# Designing a nanobody against a YiiD C-terminal domain-containing protein

The target is a YiiD C-terminal domain-containing protein from Algiphilus.

Target sequence: MLVTPDDATRLLHAQVPLLAHAEVAVSHVDADRVVARAPLSVNGNHHGSAFGGSLSLLGIVTGWLLAYAGQATATPSRNIVVADSHSRYLRPLHADLVAEARWDPDQAAAYRATLAKGERAAVRLRVTVAGDGGTALEQDNRFVTVPA

Starting nanobody, numbered sequentially along the chain: EVQLVESGGGLVQAGDSLRLSCTASGRPVVALQVAWFRQAPGKEREFVSVIIPFFGKTDYADSVRGRFSISADSAKNTVYLQMNSLKPEDTAVYYCAVSEQFNLAEAYLPGEYSHWGQGTQVTVSS

Predicted structure:
Amino acid sequence: MLVTPDDATRLLHAQVPLLAHAEVAVSHVDADRVVARAPLSVNGNHHGSAFGGSLSLLGIVTGWLLAYAGQATATPSRNIVVADSHSRYLRPLHADLVAEARWDPDQAAAYRATLAKGERAAVRLRVTVAGDGGTALEQDNRFVTVPA
Amino acid sequence: EVQLVESGGGLVQAGDSLRLSCTASGRPVVALQVAWFRQAPGKEREFVSVIIPFFGKTDYADSVRGRFSISADSAKNTVYLQMNSLKPEDTAVYYCAVSEQFNLAEAYLPGEYSHWGQGTQVTVSS
Repeated sequence: MLVTPDDATRLLHAQVPLLAHAEVAVSHVDADRVVARAPLSVNGNHHGSAFGGSLSLLGIVTGWLLAYAGQATATPSRNIVVADSHSRYLRPLHADLVAEARWDPDQAAAYRATLAKGERAAVRLRVTVAGDGGTALEQDNRFVTVPA
Repeated sequence: EVQLVESGGGLVQAGDSLRLSCTASGRPVVALQVAWFRQAPGKEREFVSVIIPFFGKTDYADSVRGRFSISADSAKNTVYLQMNSLKPEDTAVYYCAVSEQFNLAEAYLPGEYSHWGQGTQVTVSS
């Protein structure tokens, strides 16, 4: 069943070429959890901290990949778009960016059940982006399926 | 636009093995549903095997189950069909085909696929 992190990175870069320029890389991907990373060197500002836009970008695509990975039961698969995104910037980040998205188990089960019926689904995922000093960004993202 | 090139066909004897390759360009195979079909002279194109690389899901026509194995190498953007214990009845032009949607339940239908390779000939002599 399992796609490798390198394969998931190839998927992201093909879907959104900007992610290659930001050097986004998936370090973990399965049905319940995604971790993606980006280097500070290309995502920083002139003050030596992470650019706020890169934090938000990494959060959205990490959540997107988790929602995409949840389509194993879809019949047929559907396109997934972010419908709304809310970011809370908590502190500066002076290290490489690490984003993590995880399912609530009940939410995951409901999402998969809806997709198995061939129905439109929506899911809200929390993503955190952090580094060496704790969480720099918390993000709430709503993803929806749309026709292909 | 995705493009597909098959290779690896040839003339072999019954009992031999062959490995077919389907190399994609324009889209990563990890984002695709990739199938092999075959067409013998005078017959309709028939389903052989399918893979959805992202989820590691595969399926096979009953006539090849246990003899053929489908796999993907995402770094090479290539899907393989390993064909073991070949029979004269396996003689056909083999095509790879892709869909950008995953629909394993109907993967056996040619109409589910939007892009096709030009085919590679496999001939199995007795």

The structures here are computed rather than measured, so every effect on binding is a prediction.

## The three CDR loops

The first candidate combines Ala31Ser in CDR1 with Phe55Trp in CDR2. Ala31 grazes the target's Leu11 and Tyr68, while Phe55 rests against its Ala69, Gln71 and Ala72. The pair ranks far worse than the starting design, which remains the incumbent. No reliable pose emerges. Tryptophan may be too bulky here, but the serine could also contribute.

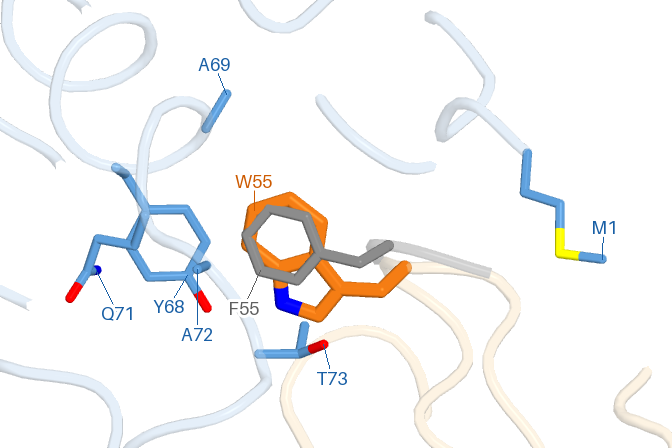
Phe55Trp near target Tyr68, Ala69, Gln71 and Ala72, with the old side chain gray, the new one orange and target residues blue. Each close-up shows one of several predicted models, with close polar atoms joined by dashes; the discussion ignores those that don't recur across predictions.

Next comes Glu100Ser, at a CDR3 position with no persistent target contact. It ranks better and becomes the incumbent. Serine makes no lasting contact either, so any benefit is presumably indirect, perhaps through loop shape or the removal of a charge.

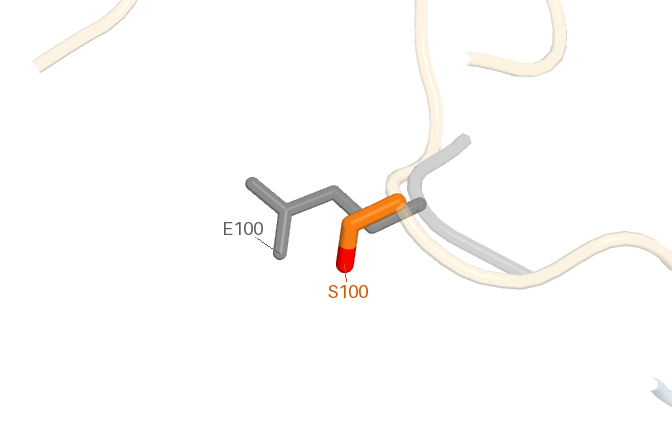
Glu100Ser, with no target residue close enough to draw.

Gly56Ile and Lys57Ser change adjacent CDR2 residues. Gly56 forms a backbone hydrogen bond with target Met1, and Lys57 bonds to the backbone of target Ala72. This candidate is predicted to bind better, and both substitutions carry forward. Ile56 lies against the target's Met1, Leu2 and Val3, and Ser57 against its Thr73. Binder Phe55 also gains target Tyr68, while binder Phe102 gains Gln71 and Thr73. Broader packing may outweigh the lost bonds, though neither substitution can be credited alone.

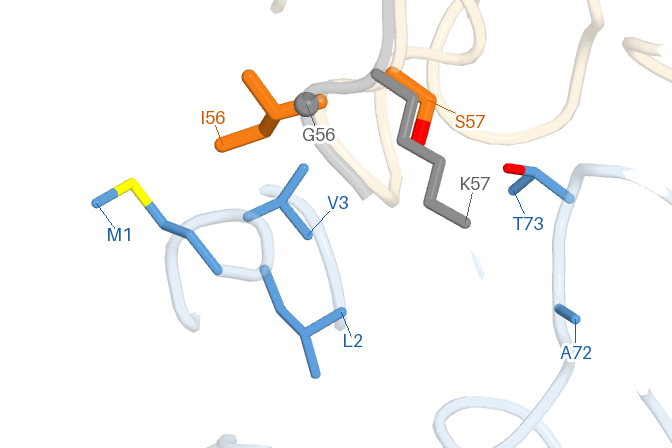
Gly56Ile and Lys57Ser with target Met1, Leu2, Val3, Ala72 and Thr73.

Pro28Ile is paired with Gln101Ser. In CDR1, Pro28 touches the target's helical Arg10 and Ala14; in CDR3, Gln101 hydrogen-bonds to target Ser77 and touches Ala148. The combination ranks worse. Ile28 keeps proline's partners, but the shorter Ser101 bonds to the Ser77 backbone and no longer reaches Ala148. The binder's Phe55, Ser57 and Phe102 lose their contacts with target Tyr68, Thr73 and Gln71, respectively, suggesting a wider loosening.

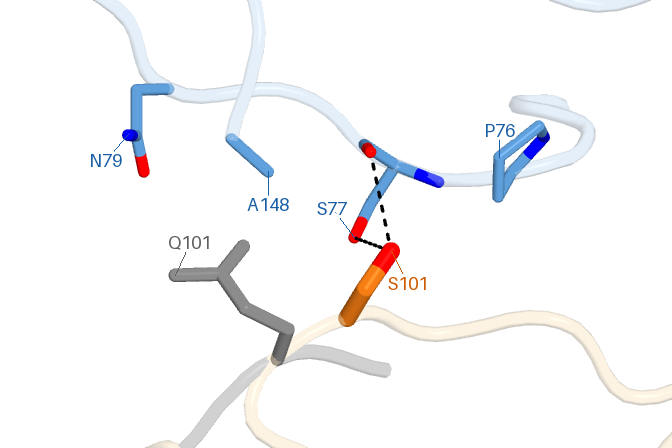
Gln101Ser with target Pro76, Ser77, Asn79 and Ala148.

## CDR2 and the target's N-terminus

Ile56Gly removes the side chain covering target Met1, Leu2 and Val3, while Leu109Arg alters a CDR3 residue with no regular target partner. The ranking is essentially unchanged, and the incumbent stays. Neither new residue holds a contact, although binder Ser57 gains a hydrogen bond to target Thr73. The Ile56 packing may be dispensable, or other changes may offset its loss.

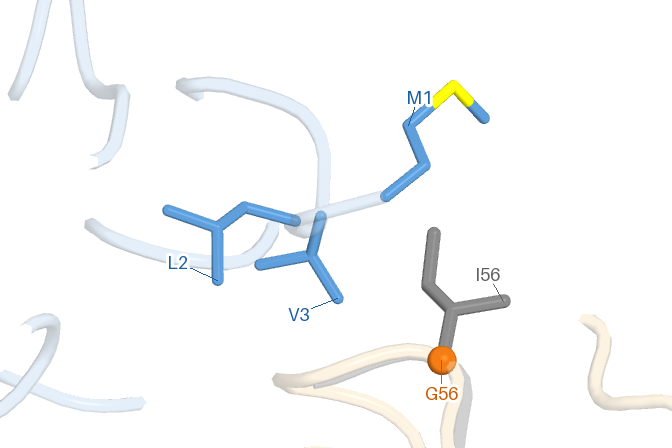
Ile56Gly beside target Met1, Leu2 and Val3.

The next candidate carries Phe54Leu and Ser57His. Ser57 touches target Thr73. Phe54 sits among the target's Leu2, Val3, Ala8, Leu11, Leu65, Tyr68 and Ala69, and forms a backbone hydrogen bond with Val3. Predicted binding is far worse, and the model cannot place the nanobody with confidence. Leucine may fill this hydrophobic pocket poorly, or histidine may crowd Thr73.

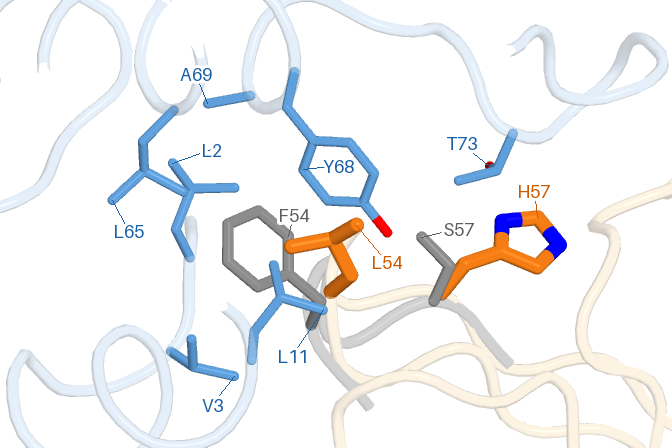
Phe54Leu and Ser57His overlaid on the incumbent's pose, with target Val3, Leu11, Leu65, Tyr68 and Thr73.

Phe54Tyr, made alone, adds a hydroxyl to the ring in that same pocket. It ranks far worse, with no dependable pose. The likely difficulty is burying a polar group where there is little room and no suitable hydrogen-bond partner. Being aromatic appears not to be enough.

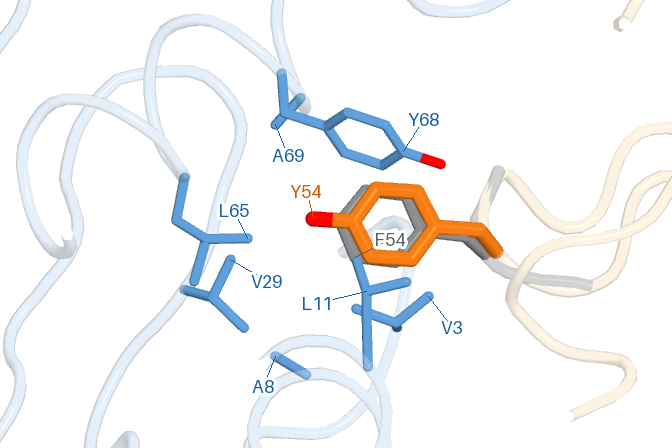
Phe54Tyr among target Val3, Ala8, Leu11, Val29, Leu65, Tyr68 and Ala69.

Ile52Thr and Ile56Phe replace the residues touching target Thr73 and target Met1 through Val3, respectively. Together they are expected to hurt binding greatly. Thr52 still meets Thr73, and binder Ser57 gains a hydrogen bond to it, but Phe56 contacts target Asp7 instead of the N-terminus. The binder's Phe54 and Phe55 both lose target Leu2, and the backbone bond from Phe54 to Val3 disappears. The larger ring may displace the N-terminal segment, although the threonine's part is unresolved.

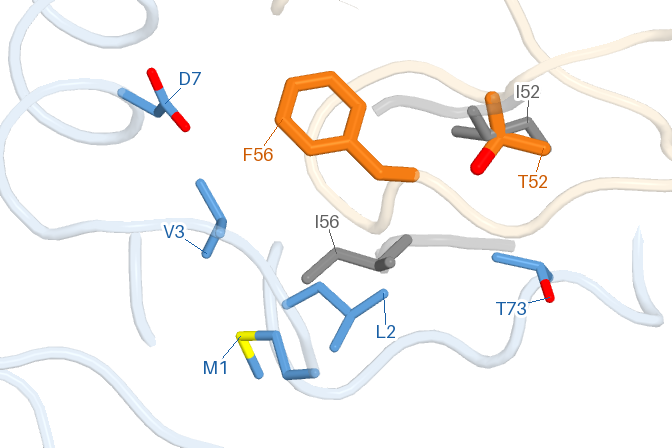
Ile52Thr and Ile56Phe with target Met1, Leu2, Val3, Asp7 and Thr73.

## The edges of the interface

Pro28Ser and Pro53Val replace a proline against target Arg10 and Ala14 and another that just brushes target Val3. This candidate ranks better and takes over as the incumbent. Ser28 and Val53 touch those same partners only lightly, while binder Ser57 gains a hydrogen bond to target Thr73. Releasing proline's backbone constraint may help the loops settle, but the contacts do not show which substitution matters.

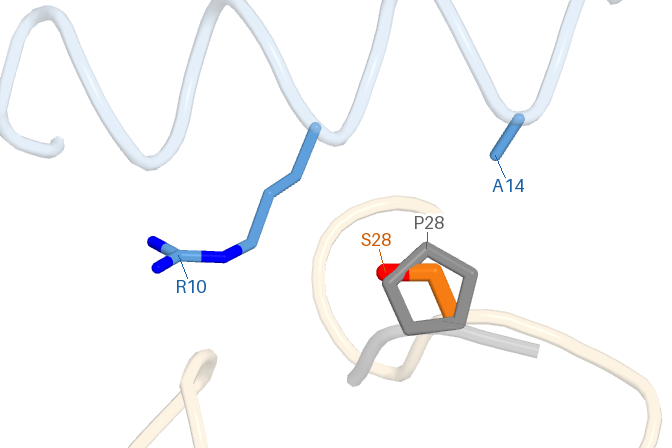
Pro28Ser beside target Arg10 and Ala14.

Ser28Pro and Ser57Asn follow. Ser28 skims target Arg10 and Ala14, whereas Ser57 both leans on and hydrogen-bonds to target Thr73. The result is predicted to bind worse. Pro28 contacts Ala14, but Asn57 makes only glancing contact with target Thr73 and Ala74. The binder's Ile52 and Phe55 also lose Thr73, and its Gln101 loses the bond to target Ser77. Asparagine may fit this loop less neatly than serine, though the restored proline could share the cost.

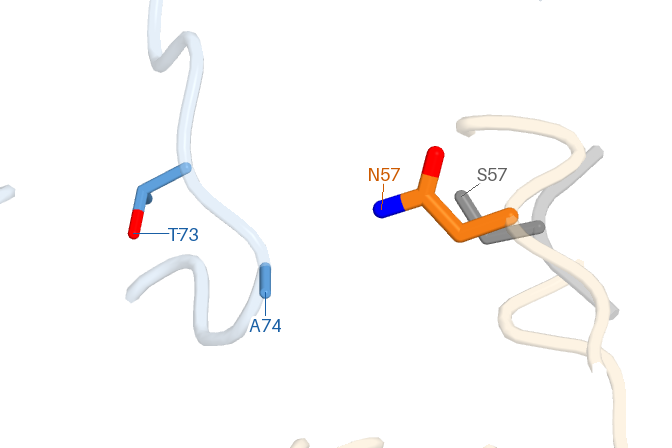
Ser57Asn beside target Thr73 and Ala74.

## The target's helices and the Thr73 loop

Val30Ile enlarges a CDR1 side chain that meets target Val3, Asp7, Arg10 and Leu11. It comes with Phe54Ile, in the pocket lined by target Leu11, Leu65 and Tyr68. The candidate ranks far worse and yields no trustworthy pose. A branched aliphatic side chain probably cannot reproduce the fit of the flat phenyl ring, although this pair does not isolate that effect.

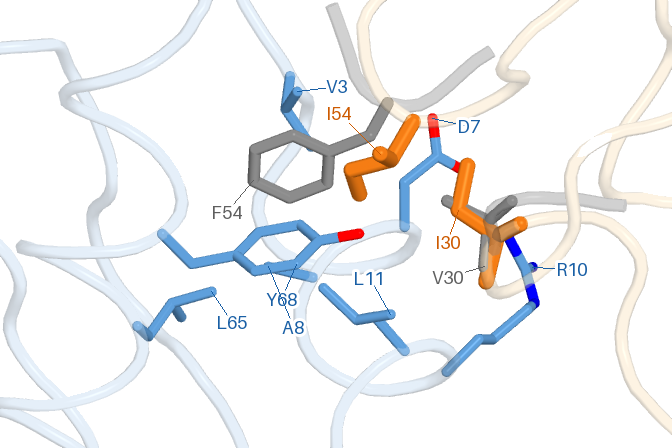
Val30Ile and Phe54Ile with target Val3, Asp7, Arg10, Leu11, Leu65 and Tyr68.

Another candidate joins Ile52Trp with Phe55Ile. Ile52 touches target Thr73, and Phe55 now spans the target's Leu2, Tyr68, Ala69, Gln71 and Thr73. A large drop in binding is predicted, and the docking is uncertain. Tryptophan could crowd the Thr73 loop, while isoleucine could leave much of the ring's footprint uncovered.

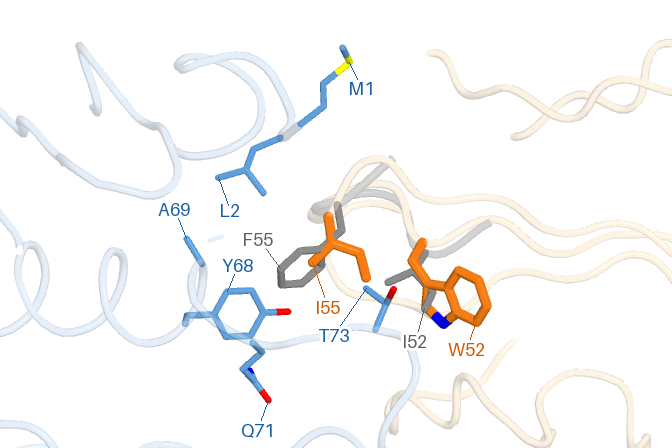
Ile52Trp and Phe55Ile overlaid on the incumbent's pose, with target Leu2, Tyr68, Ala69, Gln71 and Thr73.

Val30Ile is then combined with Leu104Ile. Val30 lies against target Val3, Asp7, Arg10 and Leu11, while Leu104 in CDR3 forms a backbone hydrogen bond with target Thr73. This pair ranks worse. Ile104 keeps the bond, but Ile30 loses Val3, hinting at a poorer fit. In the binder framework, Ser74 exchanges packing against target Asp7 for a hydrogen bond. Since a pose survives with Ile30, Phe54Ile is the likelier cause of the earlier lost pose.

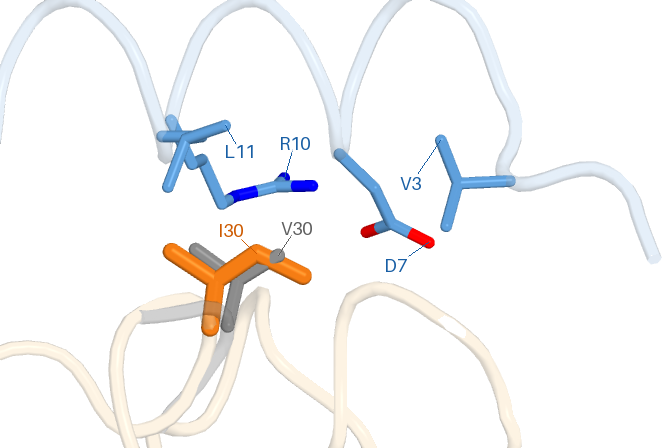
Val30Ile with target Val3, Asp7, Arg10 and Leu11.

Val30Pro and Phe55Asp alter the valine beside the target's first helix and the ring spanning target Leu2, Tyr68 and the Thr73 loop. They are expected to hurt binding severely, and no convincing complex forms in the model. Aspartate would bring a charge to a largely nonpolar contact, and proline may distort CDR1. Either could be responsible.

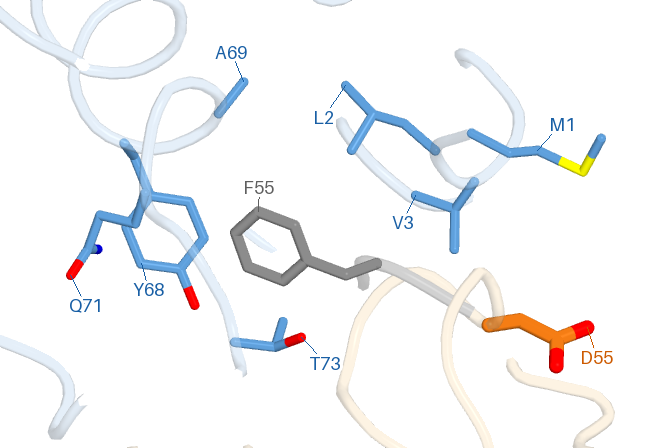
Phe55Asp overlaid on the incumbent's pose, with target Leu2, Tyr68, Ala69, Gln71 and Thr73.

Phe55Arg and Ile56Phe replace that same ring and the isoleucine against target Met1, Leu2 and Val3. The candidate ranks far worse, with no credible pose. A flexible, charged arginine is probably a poor substitute for the ring. However, Phe56 also appeared in an earlier candidate that ranked far worse, so both remain suspect.

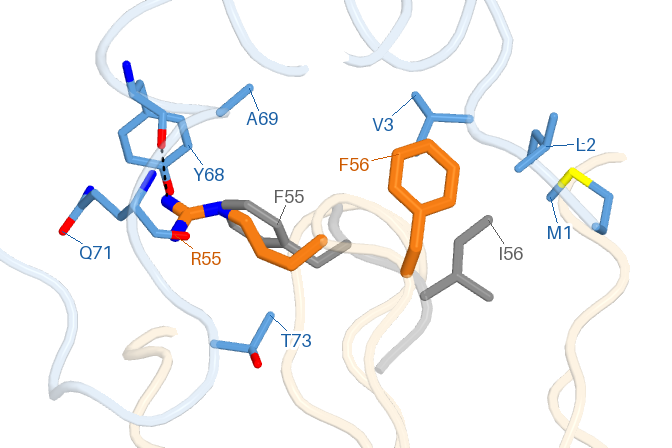
Phe55Arg and Ile56Phe with target Met1, Leu2, Val3, Tyr68, Ala69 and Thr73.

## The whole interface

The best design overall carries Pro28Ser, Pro53Val, Gly56Ile, Lys57Ser and Glu100Ser. It ranks far better than the start, and its interface is predicted with confidence.

Final sequence: EVQLVESGGGLVQAGDSLRLSCTASGRSVVALQVAWFRQAPGKEREFVSVIIVFFISTDYADSVRGRFSISADSAKNTVYLQMNSLKPEDTAVYYCAVSSQFNLAEAYLPGEYSHWGQGTQVTVSS

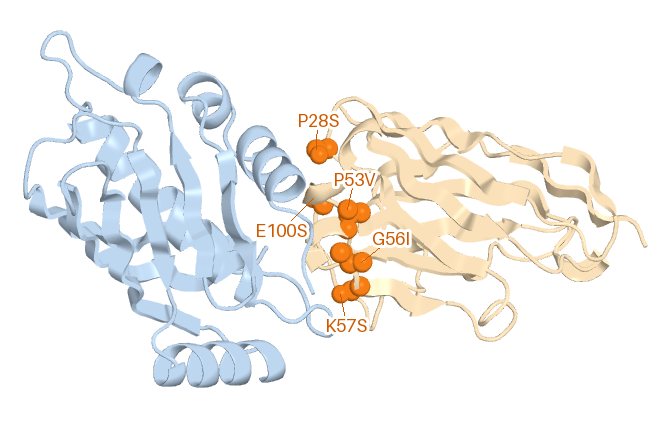
The final complex, with the target pale blue, the binder pale orange and side chains that differ from the start as orange spheres.

The predictions favor a hydrophobic CDR2 core. Binder Phe54 fills the pocket between the target's N-terminus and helices and bonds to the Val3 backbone, and even tyrosine is poorly tolerated there. Phenylalanine is also favored at binder position 55, although its replacements were tested only in pairs.

Around this core, the predictions favor modest side chains on the binder: Val30 against the first helix, and Ile52 and a small, hydrogen-bonding Ser57 at target Thr73. Ile56 covers the N-terminus, though it may be optional. In CDR3, Gln101 and Phe102 bond to target Ser77, Asn103 touches Thr75 and Pro76, and the Leu104 backbone bonds to Thr73. Serine is favored at binder position 100, as is the proline-free pairing of Ser28 and Val53.

The changes to avoid, on these predictions, are replacing either CDR2 phenylalanine, putting charge at position 55, and adding bulk at positions 52, 56 or 57. Only the warning about Phe54 rests on a substitution tested alone.